# Design review: a nanobody against a Kingella methyltransferase domain protein

Target, a methyltransferase domain protein from Kingella: MFMKPSFVSRLFSHVSQQSHEARAWLKRYARNPRNVGSILPSSKMLGRAMTAAALRYGARDALFIEAGAGNGAITRVLAQSLAGRNRLVACEFLPSFAQELQRRLPEIEVACCRVQDLPHWQEAGNKTIVSSLPFRSLAKDEARDIGAFLQSELHKNLRSVLVQFTYGLKNPIPLLAADASVESFRHAMVWHNSPPAAVWVYRLAVR

Starting nanobody, numbered sequentially: QVQLVESGGGLVQPGRSLRLSCAASGYNFFFLAAAWYRQAPGKQRELVASIRIFQPPKYADSVKGRFTISRDNGKNTVYLQMNSLKPEDTAVYYCNVAKTRYWGQGTQVTVSS

Computed backbone of the complex, before any changes:
């Protein structure tokens, strides 16, 4: 990746404005190549499957929040499918990915922060959460903290939903799998993804 | 909890300047887009200026060259410098962050000779 000096300077300024906790998280997150380079050429099919699950199980009037938008492969499919029907905020903590995403999709609201730091969580109403966060490769305490945050958000509104993809067959978020109030299920397998990916849905079990 | 407080409005003569401030609390908006809107009596609220993450500011045609949006990351504050004010700029000015549904009370700007 080639970066101009002014971009590098803006990146360091952006990181220096983060909390100590957020900066430490960024360092650990960026060290793992799977966290940084996880979006593959076949991700249009994954984006379609994730979007289909979000539209099927999410409330019609929900605010869409994308966690871990990356280079925007899933973001693009979401934005096209929503076509302005719902508000969408795409959250990407890596500044280089967030900057490129905002440039390529100028109409999308892009936030460069940890997903739990979004002010949008304080808005009333259902959320449809579309997550590409790499729970399997995050440090255990980070995965637990993010999982607990998402768990708490699902409990705030009856029809909020989390759509999460993962590689492999296991439920990617053990905290939610263990919550008796939360229904979790594998909605789909995306075999035309490399590697194959599973799309999981999480929602409150009570209607 | 998230709050937005606009300030810096007032009554001024045409051709003068004002600097509006929007102080945010309950979150750090440095990493989010910010915008200024205005609403004149009997009119719809309109976008005046916006600043997105890692992008240059954008302005409504009616204010280009006269208004400047900026932010101070250390103070969690967004500014609107308004120069060469005209009677047509008379409105209540509101800030908004990341297109949330929350709005403050706004700050009145009145330009009158």
């Amino acid at each position: 990746m080639f970066m101009k000096p002014s971009f590098v300077s803006r990146l360091f300024s952006h990181v220096s404005q983060q909390s100590h906790e957020a900066r430490a998280w960024l360092k650990r997150y960026a060290r793992n190549p799977r966290n940084v380079g996880s979006i593959l050429p076949s991700s249009k099919m994954l984006g379609r499957a994730m979007t289909a699950a979000a539209l099927r199980y999410g409330a019609r009037d929900a605010l869409f929040i994308e966690a871990g938008a990356g280079n925007g492969a899933i973001t693009r499919v979401l934005a096209q499918s929503l076509a302005g029907r719902n508000r969408l905020v795409a959250c990407e903590f890596l500044p280089s990915f967030a900057q490129e995403l905002q440039r390529r999709l100028p109409e999308i609201e892009v936030a460069c922060c940890r997903v739990q730091d979004l002010p949008h969580w304080q808005e009333a109403g259902n959320k449809t959460i579309v997550s590409s966060l790499p729970f399997r490769s995050l440090a255990k305490d980070e995965a637990r903290d993010i999982g607990a945050f998402l768990q708490s958000e699902l409990h705030k509104n009856l029809r909020s939903v989390l759509v999460q993809f993962t590689y492999g067959l296991k439920n990617p978020i053990p905290l939610l799998a263990a919550d008796a109030s939360v229904e979790s299920f594998r909605h789909a397998m995306v075999w035309h993804n490399s590697p194959p990916a599973a799309v999981w849905v999480y929602r409150l079990a009570v209607r | 909890q998230v709050q937005l407080v606009e300030s810096g409005g007032g009554l001024v003569q045409p051709g003068r300047s004002l600097r509006l401030s929007c102080a945010a609390s309950g979150y750090n908006f440095f990493f989010l887009a910010a915008a200024w809107y205005r609403q004149a009596p009997g009119k719809q609220r309109e976008l005046v200026a916006s600043i997105r993450i890692f992008q240059p500011p954008k302005y409504a045609d009616s204010v280009k060259g006269r208004f400047t949006i900026s932010r101070d990351n250390g103070k969690n504050t967004v500014y609107l410098q308004m120069n060469s004010l005209k009677p047509e700029d008379t409105a209540v000015y509101y800030c908004n962050v990341a297109k949330t549904r929350y709005w403050g009370q706004g700050t009145q700007v009145t330009v009158s000779s």

All structures and effects on binding came from comparing computed models, and none was measured.

## 1. F30H and R52K

The mutant carrying F30H and R52K was predicted to bind about as tightly as the starting design, which remained the reference. H30 lost the phenylalanine's packing against target H14 and Q17. K52 traded the arginine's hydrogen bonds to the backbone of target P106 and I108 for a salt bridge with E109. The two effects may have been small or may have cancelled.

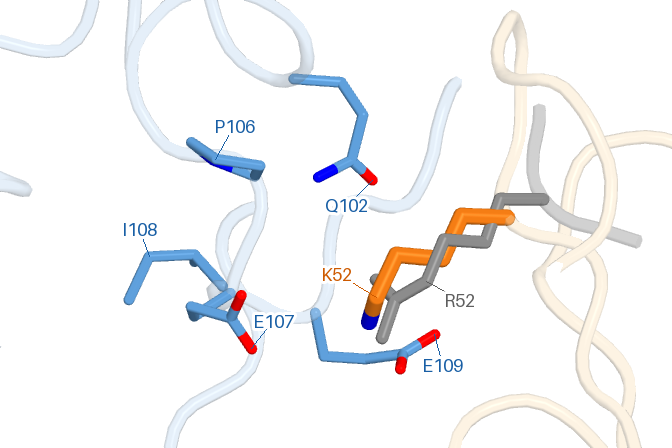
R52K beside target Q102, P106, I108 and E109, with the old side chain gray, the new one orange and the target's residues blue. Dashes in these pictures mark polar contacts in a single prediction; only those that persist from model to model count as bonds in the text.

## 2. Y27F and F30S

Together, Y27F and F30S tightened predicted binding, and this mutant became the reference. F27 lay against target P119 as the tyrosine had, while S30 let go of target H14 and Q17. The backbone of binder G26 gained a hydrogen bond to target Q122. The CDR1 loop may have settled more favorably, though neither substitution could be credited alone.

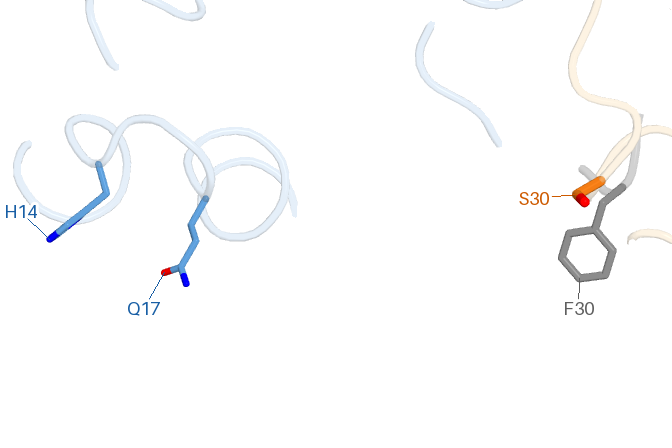
F30S with target H14 and Q17.

## 3. A33G

The A33G mutant was predicted to bind more tightly and was carried forward. Alanine had only grazed target E109, whereas glycine made a backbone hydrogen bond to it. Binder R52 gained packing against target Q102 and E107 but lost its bond to I108. Removing the methyl group probably let the backbone approach the glutamate.

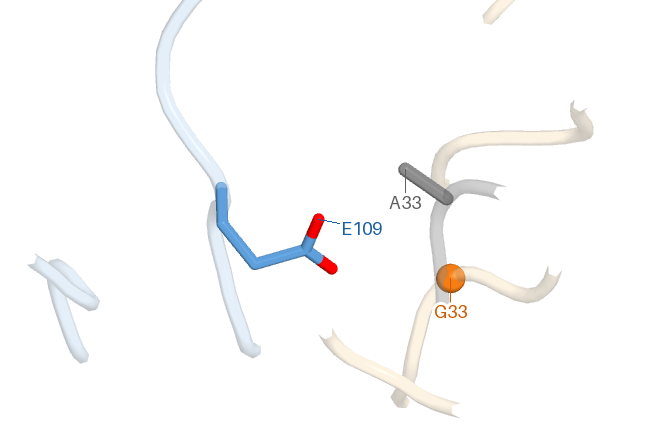
A33G with target E109.

## 4. L32F and K99N

Combining L32F with K99N left predicted binding about the same, so the reference stood. F32 kept the contacts with target A111 and P119 and also reached C113 and L118. N99 preserved the backbone hydrogen bond to target R87 and the packing against E109. Binder R52, I53 and A98 each lost some packing, which may have offset the ring's wider reach.

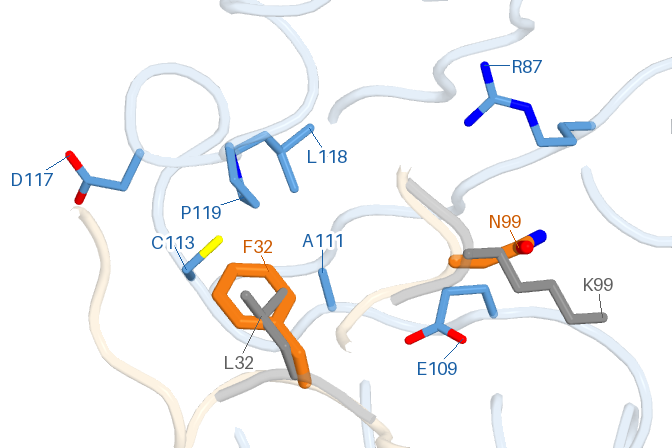
L32F and K99N among target R87, E109, A111, C113, L118 and P119.

## 5. F31S

F31S made little difference to predicted binding and was not kept. Serine gave up the ring's contacts with target H14, Q17, Q18 and C113. It retained the backbone-to-backbone hydrogen bond with target C112 and added a further bond to that backbone. The main-chain pairing appeared to matter more here than the aromatic ring.

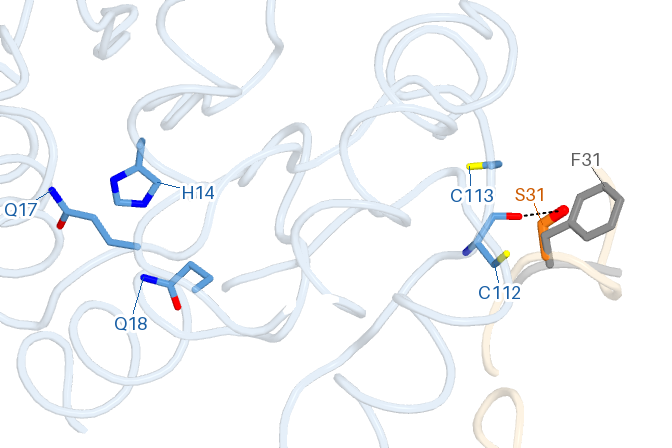
F31S with target H14, Q17, Q18, C112 and C113.

## 6. F54D

With F54D, the nanobody was predicted to bind far more weakly. Phenylalanine had covered target A98, Q99 and C112, but aspartate reached only Q99. The salt bridge between binder K58 and target E107 also disappeared. A short, charged side chain, costly to strip of water, was probably a poor match for this partly nonpolar patch.

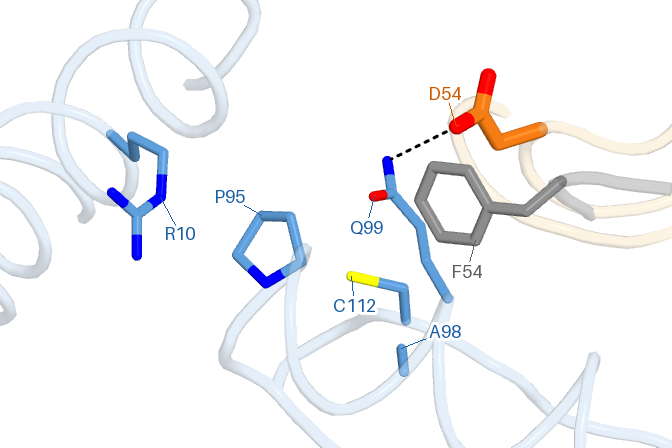
F54D near target P95, A98, Q99 and C112.

## 7. A98K and T100S

Predicted binding became far weaker with A98K and T100S. In the reference, binder A98 rested against target E109 and made a backbone hydrogen bond to H120, which binder T100 also touched. The mutant could not be placed reliably, so its contacts offered no explanation. Crowding by the long lysine was plausible, but the pair did not isolate it.

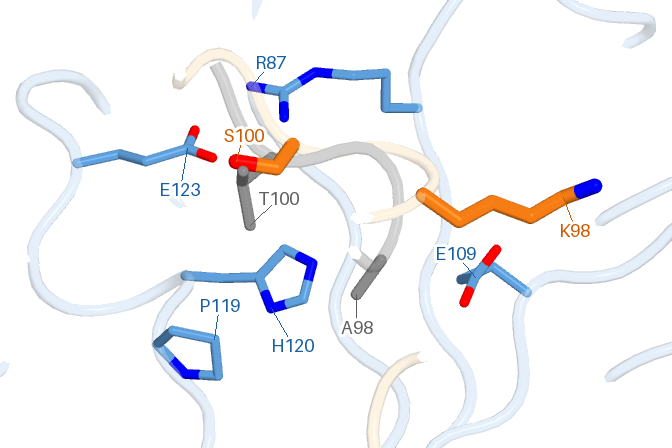
A98K and T100S laid onto the reference's pose, with target R87, E109, P119, H120 and E123.

## 8. F31Y and R52G

The F31Y and R52G mutant was predicted to bind more weakly. Y31 kept the backbone pairing with target C112 but left H14, Q17 and Q18. G52 lost all of the arginine's contacts, including hydrogen bonds to the backbone of target P106 and E107 and a salt bridge with E109. Binder G33 also lost its hydrogen bond. Since serine had been tolerated at position 31, R52G was the likelier cause.

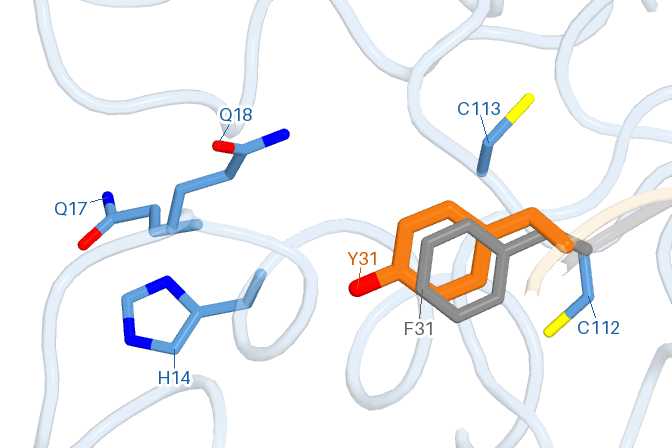
F31Y with target H14, Q17, Q18, C112 and C113.

## 9. I53Y

I53Y weakened predicted binding. Isoleucine had lain along the target strand at V110, A111 and C112, while tyrosine left that strand and merely brushed target Q17. Binder R52 lost packing too. The larger ring apparently could not fit where the compact, branched side chain had.

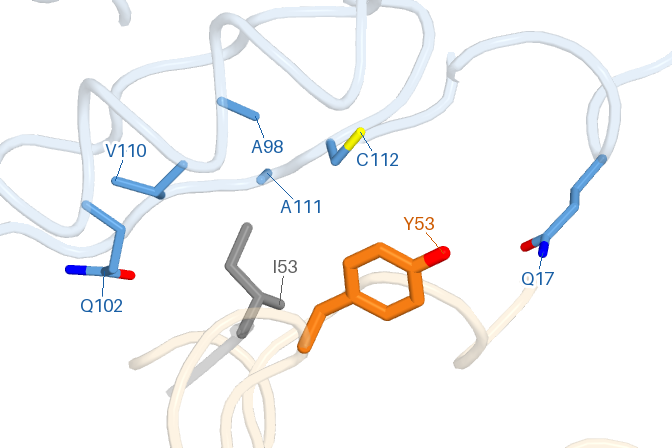
I53Y with target Q17, V110, A111 and C112.

## 10. F31Q and A98N

Pairing F31Q with A98N gave a mutant predicted to bind far more weakly. Q31 held on to target C112 and C113 but not H14, Q17 or Q18. N98 kept the alanine's contacts and added packing against target H120, yet binder G33 lost its hydrogen bond to target E109. These changes only partly explained so large a drop. As with A98K, extra bulk at binder position 98 was suspected but unproven.

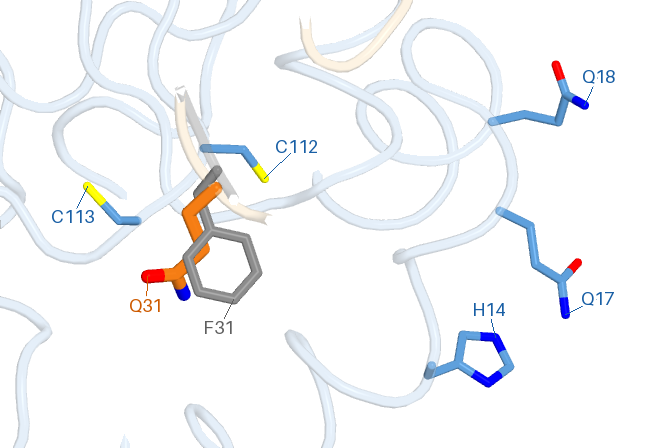
F31Q with target H14, Q17, Q18, C112 and C113.

## 11. R52H

On its own, R52H led to weaker predicted binding. Histidine formed hydrogen bonds to target Q102 and the backbone of V110, replacing the arginine's bonds to target P106, E107 and E109. Binder K58 again lost its salt bridge. Shorter and mostly uncharged, histidine probably suited this acidic loop less well than arginine or lysine.

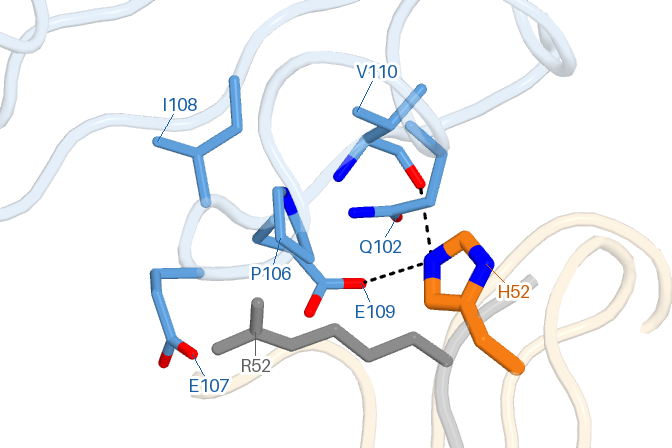
R52H beside target Q102, P106, E107, E109 and V110.

## 12. Y102L

The Y102L mutant was predicted to bind more tightly and replaced the reference. Leucine still packed against target Q122 and E123, although the tyrosine's hydrogen bonds to their backbone were gone. Binder V97 gained contact with target P119, while binder F54 lost contact with target C112. The smaller side chain may have let CDR3 sit better, but the contacts did not clearly explain the gain.

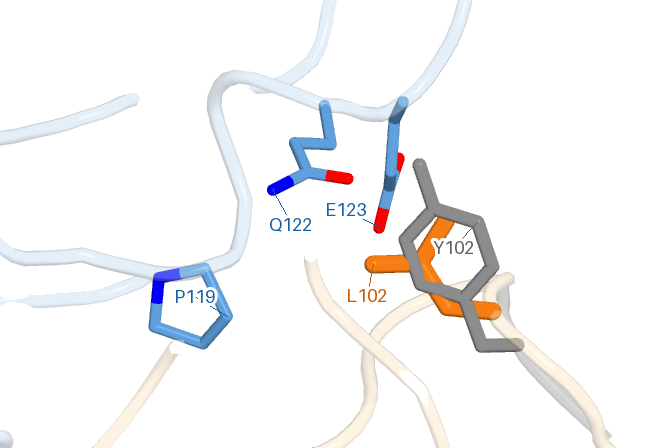
Y102L with target P119, Q122 and E123.

## 13. N28F

After N28F, predicted binding was far weaker. N28 had made no lasting contact with the target, and the mutant's placement was too uncertain to interpret. Lost side-chain contacts therefore could not explain the result. Asparagine may have supported a CDR1 shape that the bulky, nonpolar ring disturbed.

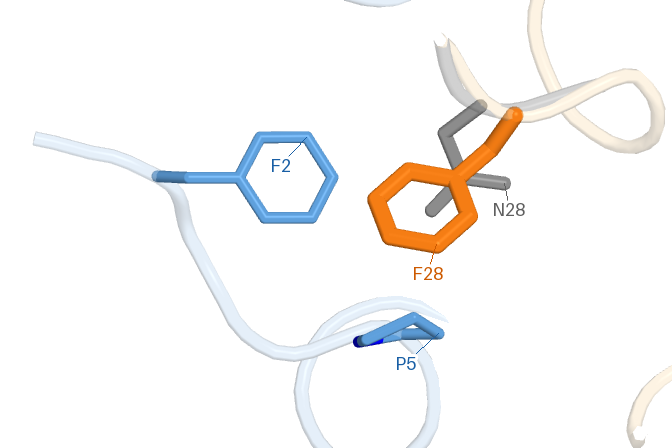
N28F laid onto the reference's pose, with target F2 and P5.

## 14. L32V and T100S

L32V and T100S together produced tighter predicted binding, and both entered the reference. V32 kept target P119 but released A111, while S100 kept target H120 but released P119. Elsewhere, binder F31 gained packing against target C113, binder F54 reached target Q102, and binder R52 shifted its packing from target Q102 to E109. The smaller side chains may have let their neighbors settle, though their separate shares were unknown. The result also pointed to A98K as the problem in mutant 7.

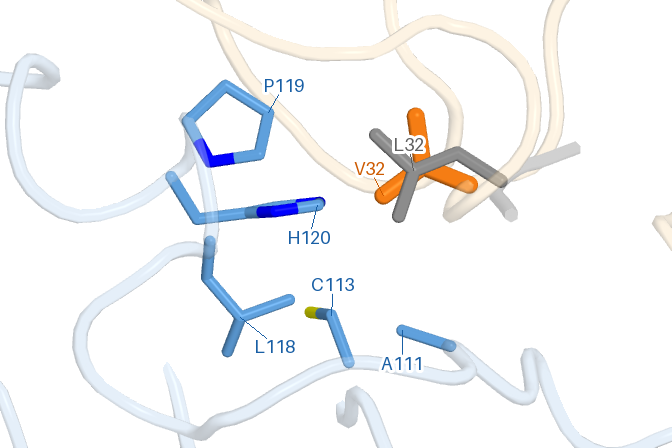
L32V among target A111, C113, L118, P119 and H120.

## 15. G33A and R101M

The mutant with G33A and R101M was predicted to bind far more weakly and was dropped. M101 removed a positive charge near target R87 while preserving the packing against R87 and E123 and the backbone hydrogen bond to E123. A33 lost the backbone hydrogen bond to target E109, and binder R52, Q55 and K99 lost some packing. Because G33A reversed the gain in mutant 3, it was the likelier cause, although R101M may have contributed.

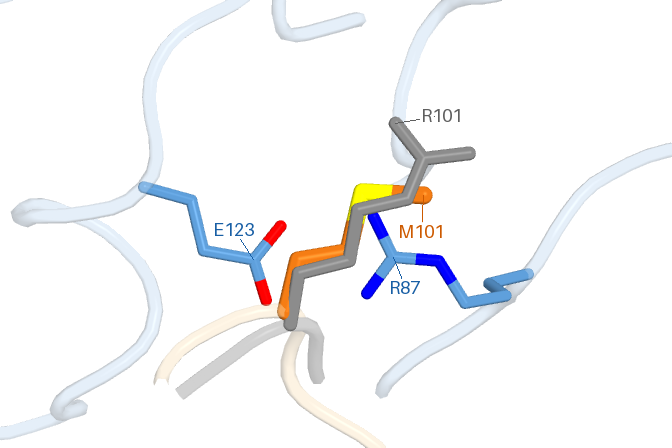
R101M with target R87 and E123, the reference binder laid onto the mutant's pose.

## The final design

The best design was mutant 14, which carried Y27F, F30S, L32V, A33G, T100S and Y102L. It was predicted to bind far more tightly than the starting nanobody, with a confidently modelled interface.

Final sequence: QVQLVESGGGLVQPGRSLRLSCAASGFNFSFVGAAWYRQAPGKQRELVASIRIFQPPKYADSVKGRFTISRDNGKNTVYLQMNSLKPEDTAVYYCNVAKSRLWGQGTQVTVSS

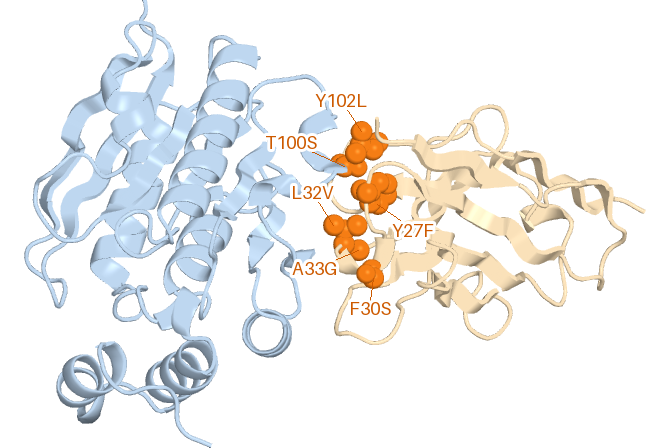
The final complex, with the target pale blue, the binder pale orange and the side chains that differ from the start as orange spheres.

## What the predictions favored

The predictions favored a close backbone fit along the target from E109 to C113. Glycine at binder position 33 allowed a hydrogen bond to target E109, and binder position 31 paired with target C112 as either phenylalanine or serine.

In CDR2, they favored a long, positive side chain at 52 facing target E107 and E109, supported by binder K58. Position 53 suited a branched aliphatic residue against the target strand, and position 54 a large nonpolar one against the helix at target A98 and Q99.

Around target P119 to E123, the favored design used nonpolar binder residues V2, F27, V32, V97 and L102, with small ones at 98 and 100. Backbone hydrogen bonds from binder positions 98, 99 and 101 anchored CDR3. Contacts with target H14, Q17 and Q18 appeared dispensable.

The predictions argued against histidine at binder position 52, tyrosine at 53, aspartate at 54 and phenylalanine at 28, and against even alanine at 33. Less directly, paired substitutions warned against removing the side chain at 52 or enlarging the alanine at 98.